Q: What surface of the target, a bacterial PIN domain-containing protein, does this 63-residue minibinder cover?

Target: MHTLDASSILHAWDNYPFTQFPGLWDWLAGQIQAQRLSIPTVALEEVGHKSPDCATWLKSQNIRRLPMGNAVLQAAKQIKDEVGIQNDKYHPKGVDENDILIIASAQYHGTTLVTDEKRQFGKQNEPTKRKIPAVCDLPGVQVAHLNFLDYLRQSQQVF

Starting binder: MKKEFKFSEEQKEYLKRLLKEMEFYKKYGGKDKDSKEDGLYNIYIKFRLLIIEIEEEQERKEN

Backbone model:
Amino acid sequence: MHTLDASSILHAWDNYPFTQFPGLWDWLAGQIQAQRLSIPTVALEEVGHKSPDCATWLKSQNIRRLPMGNAVLQAAKQIKDEVGIQNDKYHPKGVDENDILIIASAQYHGTTLVTDEKRQFGKQNEPTKRKIPAVCDLPGVQVAHLNFLDYLRQSQQVF
Amino acid sequence: MKKEFKFSEEQKEYLKRLLKEMEFYKKYGGKDKDSKEDGLYNIYIKFRLLIIEIEEEQERKEN
């Protein structure tokens, strides 16, 4: 079970043009229809703002939108605390409100997050500068994640 | 002694953004009914998260 963020599917849309990679998008449609691939509604809205055609395609495939009930909101609050976001002071180069909700959705639903946000391998002097992959790796968060290319590699599919 | 609650500047700006997004979806509705429902739902969720944060901040200051 995998969950997309906006960065992952936008990366795919831009780098694997729909009309030139029909096998890839047919395979993705199958994953969506089998409910193996889902998206939080905040991520789908973000896709819609940046690439309306991508969002329209996702909706046409009836992609599952992960529900964000009270349990997801409580997880989001705990992740904000783990990152060190106090009084809603988000760092402009770190995770924002949408990112926190996306990570919390993946955590609560037990899904692997597909994200193309930048990985951070060195020390982070400011904890709130962490992006999605680094936040997912925090001890109090522990959300499995990979980028879109690695998601395709893991499938071992030939397109 | 009565503690005065104050929104942080970031919380005030965030609230203004949520209100602006709500007015957009209320007036224009997005591209279709589904887009409007998604937009309003996301605003609702973000508002609920903000309320949770405010209530926990108040609790910490009172204790």

A: It covers a hydrophobic patch formed by target Met68, Leu73, Ala76 and Leu101, bordered by charged residues such as Glu45, Lys77, Lys80 and Glu97. The binder's second helix lies over the patch. All structures and outcomes here are model predictions, so experiments might show different effects on binding.

Q: With that binder as the parent, what do the replacements Tyr25His and Leu49Glu do?

A: Tyr25 hydrogen-bonds to target Glu45, and Leu49 rests against target Ala76, Lys77 and Leu101. This candidate is far less likely to bind, by the model. No reliable pose emerges. Burying a carboxylate in the patch is plausibly costly, though losing the tyrosine may also matter.

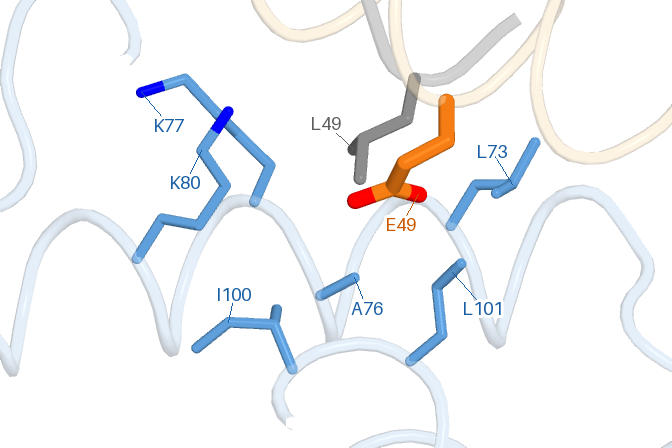
Leu49Glu overlaid on the parent's pose near target Ala76 and Leu101, with the old side chain gray, the new orange and target residues blue. These views use one predicted model apiece and draw its polar contacts as dashes; the text goes by what most predictions agree on, which may be fewer bonds.

Q: What about Glu10Ser, Tyr41Glu and Leu49Phe?

A: Glu10 touches target Lys89, Tyr41 hydrogen-bonds to target Met68's backbone, and Leu49 occupies the patch. The combination is predicted to boost binding and becomes the parent. Ser10 meets target Asn87, Glu41 grazes target Thr41, and Phe49 additionally reaches target Leu73, Lys80 and Glu97. Broader coverage may help, but no replacement is isolated.

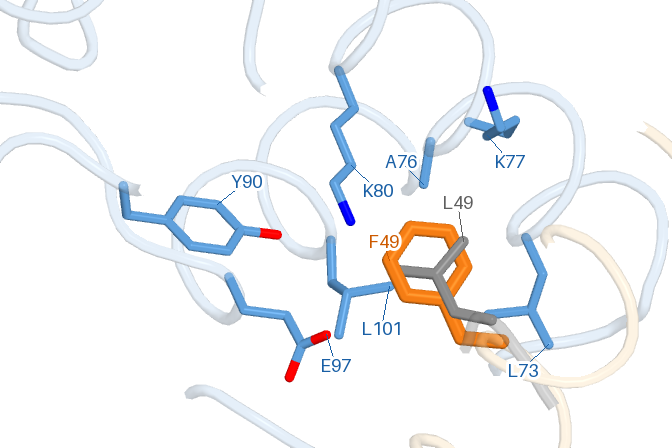
Leu49Phe among target Leu73, Ala76, Lys80 and Leu101.

Q: And Glu53Pro with Glu56Asn?

A: Both glutamates touch target Lys77, and Glu53 forms a salt bridge with target Lys80. Predicted binding is about the same, so the parent stays. Pro53 still touches Lys77, and Asn56 hydrogen-bonds to target Gln74, perhaps offsetting the lost bridge.

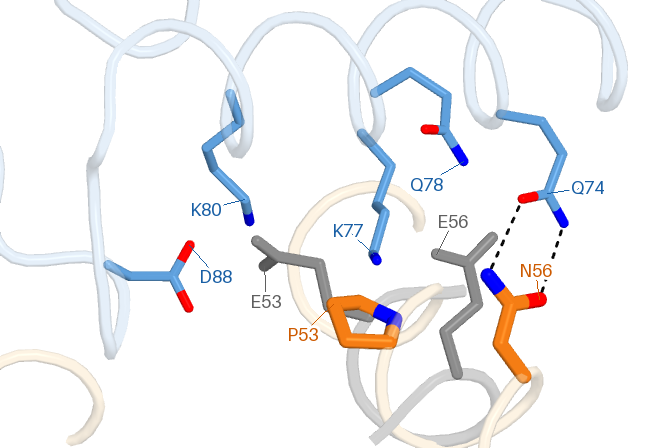
Glu53Pro and Glu56Asn beside target Gln74, Lys77 and Lys80.

Q: How do Ser10Glu, Asn42Ser, Ile45Met and Phe49Lys fare?

A: On the target, Ser10 touches Asn87, Asn42 hydrogen-bonds to Glu45, Ile45 contacts Thr41, Val42 and Met68, and Phe49 covers the patch. These replacements are predicted to diminish binding greatly. The binder cannot be placed with confidence; charge in the patch is again a suspect, now positive.

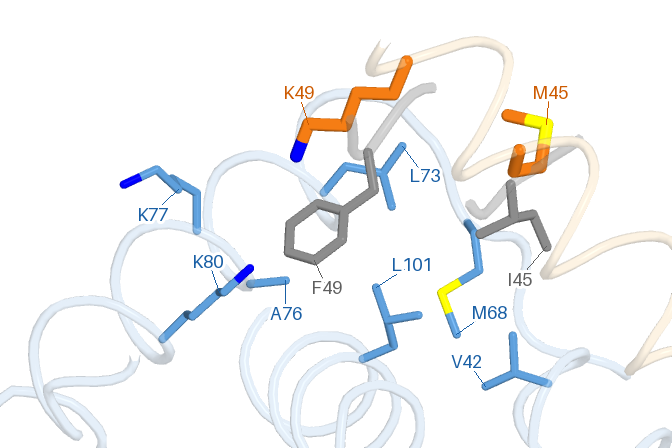
Phe49Lys and Ile45Met overlaid on the parent's pose near target Met68 and Leu101.

Q: What of Tyr14Asp, Glu41Pro, Arg48Lys and Glu53Pro?

A: Tyr14 hydrogen-bonds to target Glu97, and Arg48 to target Asn70 and Met68's backbone. Glu41 grazes target Thr41, while Glu53 pairs with target Lys80. By the model, the candidate is much less likely to bind. Its pose is uncertain. Lost hydrogen bonds or a helix strained by two prolines could be responsible.

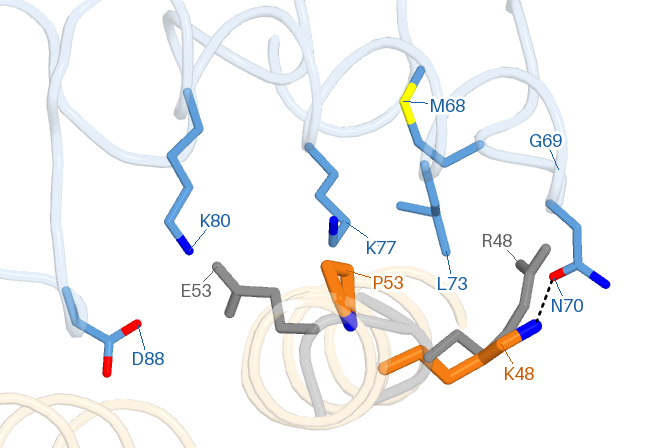
Arg48Lys and Glu53Pro with target Met68, Asn70 and Lys80.

Q: What happens with Met22Leu and Ser35Lys?

A: Neither old residue contacts the target consistently. The pair is predicted to boost binding and is carried forward. Leu22 makes no lasting contact, and Lys35 only brushes target His49 and Lys59, leaving the gain largely unexplained.

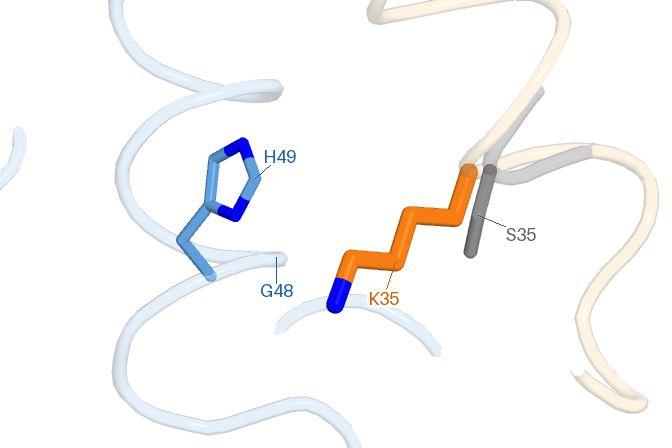
Ser35Lys near target Gly48 and His49.

Q: And Asn42Tyr?

A: Asn42 lies against target Glu45. Tyrosine makes the candidate less likely to bind, by the model. It adds contact with target Val42 and a hydrogen bond to target Asn98, but the bulky ring may fit awkwardly.

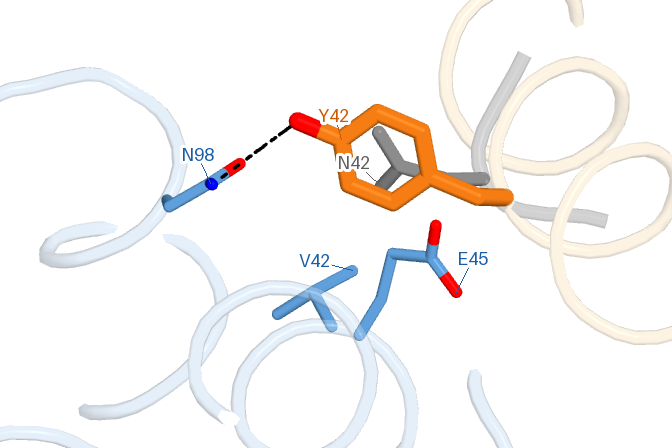
Asn42Tyr among target Val42, Glu45 and Asn98.

Q: How about Glu21Lys with Asn42Ala?

A: Glu21 sits near the like charge of target Glu45, which Asn42 touches. Together, the replacements are predicted to diminish binding. The pose shifts, with Lys21 lacking a steady partner and Ala42 grazing target Glu97. Binder Tyr14 loses its hold on Glu97, which may contribute.

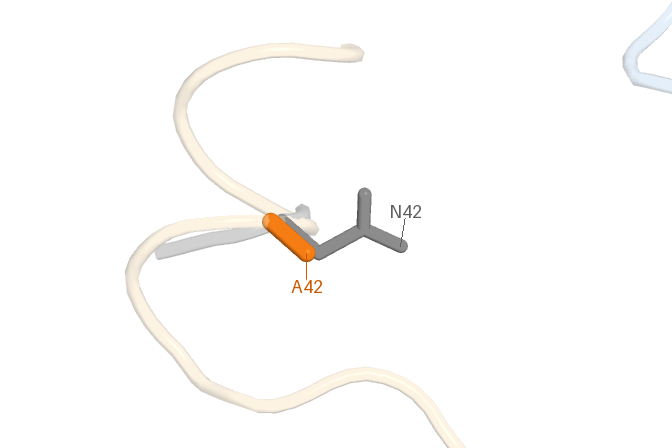
Asn42Ala with the parent overlaid on the new pose and no target residue close enough to draw.

Q: What does Arg60Val do?

A: Arg60 lies near target Lys77, also positive. Predicted binding hardly changes, and the parent stays. Valine has no regular target contact, suggesting that the repulsion it removes costs little.

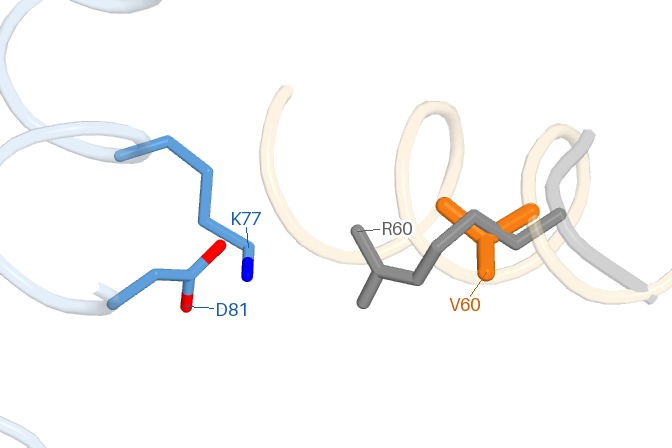
Arg60Val near target Lys77 and Asp81.

Q: And Glu56Val?

A: Glu56 rests against target Lys77. This candidate is more likely to bind, by the model, and becomes the parent. Valine keeps the contact and may better suit the lysine's hydrocarbon stem, which binder Glu57 now touches too.

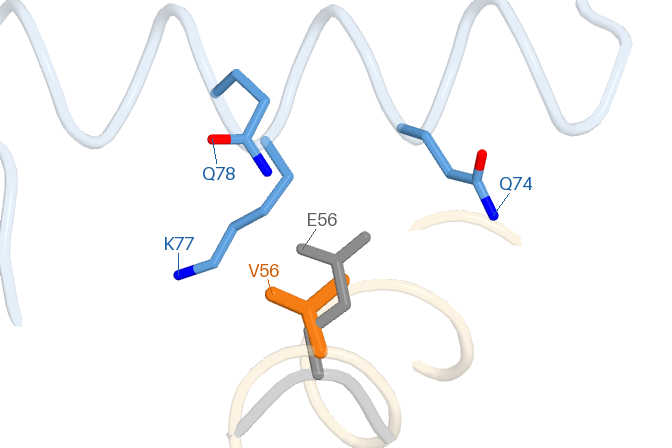
Glu56Val beside target Gln74, Lys77 and Gln78.

Q: What about Glu21Lys alone?

A: In this parent, Glu21 has no persistent target contact. Reversing its charge is predicted to diminish binding. Lys21 finds no partner either, but binder Asp38 loses salt bridges to target Lys59 and Arg65, suggesting an indirect effect.

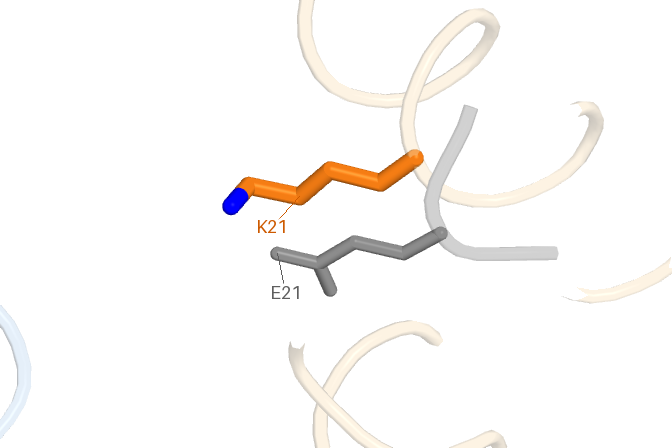
Glu21Lys, with no target residue close enough to draw.

Q: And Asn42Ala alone?

A: Asn42 touches target Glu45. The candidate is about as likely to bind, by the model, so the parent stays. Alanine keeps that contact, implying that the amide is dispensable.

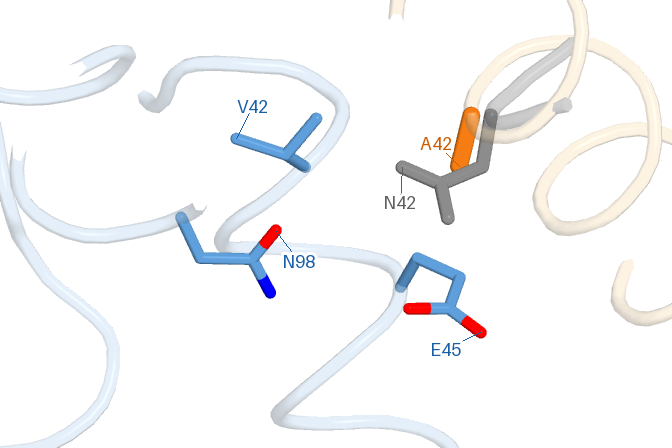
Asn42Ala near target Val42, Glu45 and Asn98.

Q: How does Lys35Pro fare?

A: Lys35 only brushes target His49. Proline is predicted to diminish binding sharply. It makes no stable target contact. Losing so light a touch hardly explains the drop; proline's rigid ring may instead distort the start of the second helix.

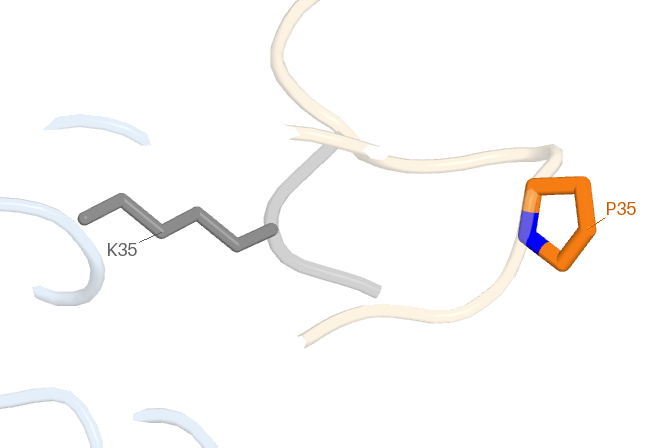
Lys35Pro with the parent overlaid on the new pose and no target residue close enough to draw.

Q: What about Asn42Leu?

A: Asn42 still rests on target Glu45. Predicted binding is essentially unchanged, and the parent is kept. Leucine touches target Val42 as well as Glu45, but binder Ile45 loses Val42, so one contact may simply replace another.

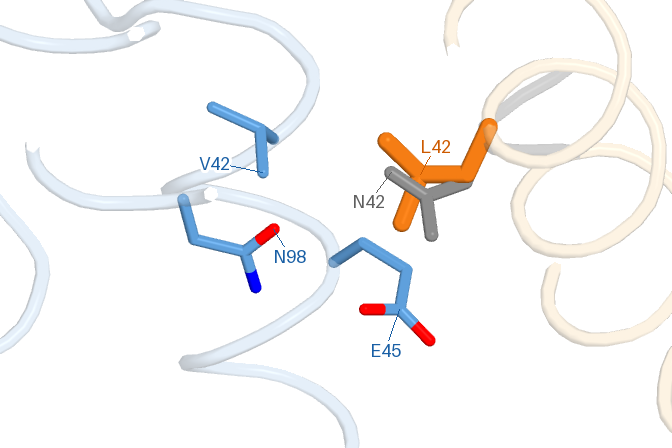
Asn42Leu beside target Val42, Glu45 and Asn98.

Q: What do Phe24Tyr, Asp34Ser, Asn42Ala and Phe49Leu do?

A: Phe24 has no steady target partner, Asp34 touches target Lys59, Asn42 touches target Glu45, and Phe49 covers the patch. The set is predicted to boost binding, making it the parent. Tyr24 reaches target His49, Ser34 hydrogen-bonds to Lys59, and Ala42 meets target Val42 and Glu45. Leu49 retains only target Leu101. The new contacts may outweigh that narrower coverage, though no single replacement can be credited.

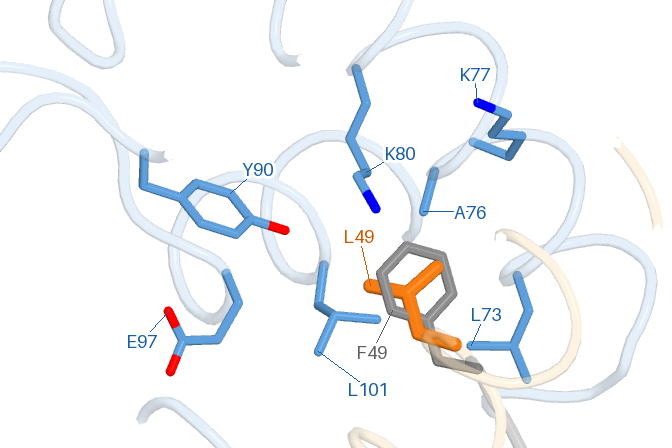
Phe49Leu near target Leu73, Ala76 and Leu101.

Q: And Ser34Asp, Glu37Lys, Ile52Pro and Glu57Asp?

A: Ser34 hydrogen-bonds to target Lys59, Glu37 lacks regular target contact, Ile52 lies against target Leu73 and Lys77, and Glu57 forms a salt bridge with Lys77. The model makes this candidate far less likely to bind. Asp34 pairs with target Arg65, but the other new residues hold no contacts, and binder Glu53 loses its bridge to target Lys80. Proline may both remove hydrophobic packing and disturb the helix, although its effect is not isolated.

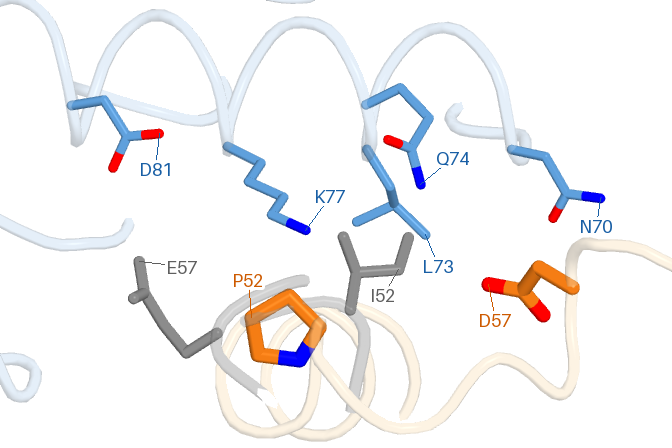
Ile52Pro and Glu57Asp near target Leu73, Lys77 and Asp81.

Q: Which design is best overall?

A: The one carrying Glu10Ser, Met22Leu, Phe24Tyr, Asp34Ser, Ser35Lys, Tyr41Glu, Asn42Ala and Glu56Val, with Leu49 restored. By the model, it is far more likely to bind than the starting binder.

Final binder: MKKEFKFSESQKEYLKRLLKELEYYKKYGGKDKSKKEDGLEAIYIKFRLLIIEIEVEQERKEN

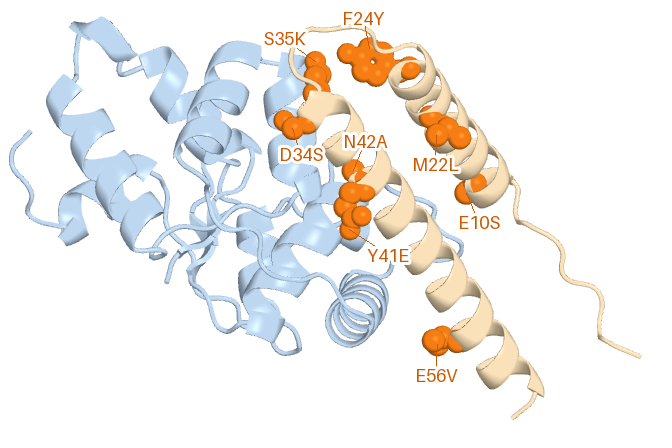
The final complex, with the target pale blue, the binder pale orange and side chains that differ from the start as orange spheres.

Q: What does this target want from a binder?

A: The predictions favor a hydrophobic helix face, with binder Ile45, leucine or phenylalanine at 49, and Ile52 covering target Met68, Leu101 and Leu73, and Val56 against target Lys77. Binder position 42 accepts alanine, asparagine or leucine.

Around that core, they favor polar partners. Binder Asp38 pairs with target Lys59 and Arg65, Glu53 with target Lys77 and Lys80, and Arg17 with target Glu97, though Glu53 appears replaceable. Hydrogen bonds join binder Tyr25 to target Glu45 and His49, Lys46 to target Asn98, and Arg48 to target Asn70 and Met68's backbone.

In the binder, the predictions disfavor tyrosine at 42, lysine at 21 and proline at 35. Charge at 49 and proline at 41 or 52 also look worth avoiding, though that evidence comes only from combined replacements.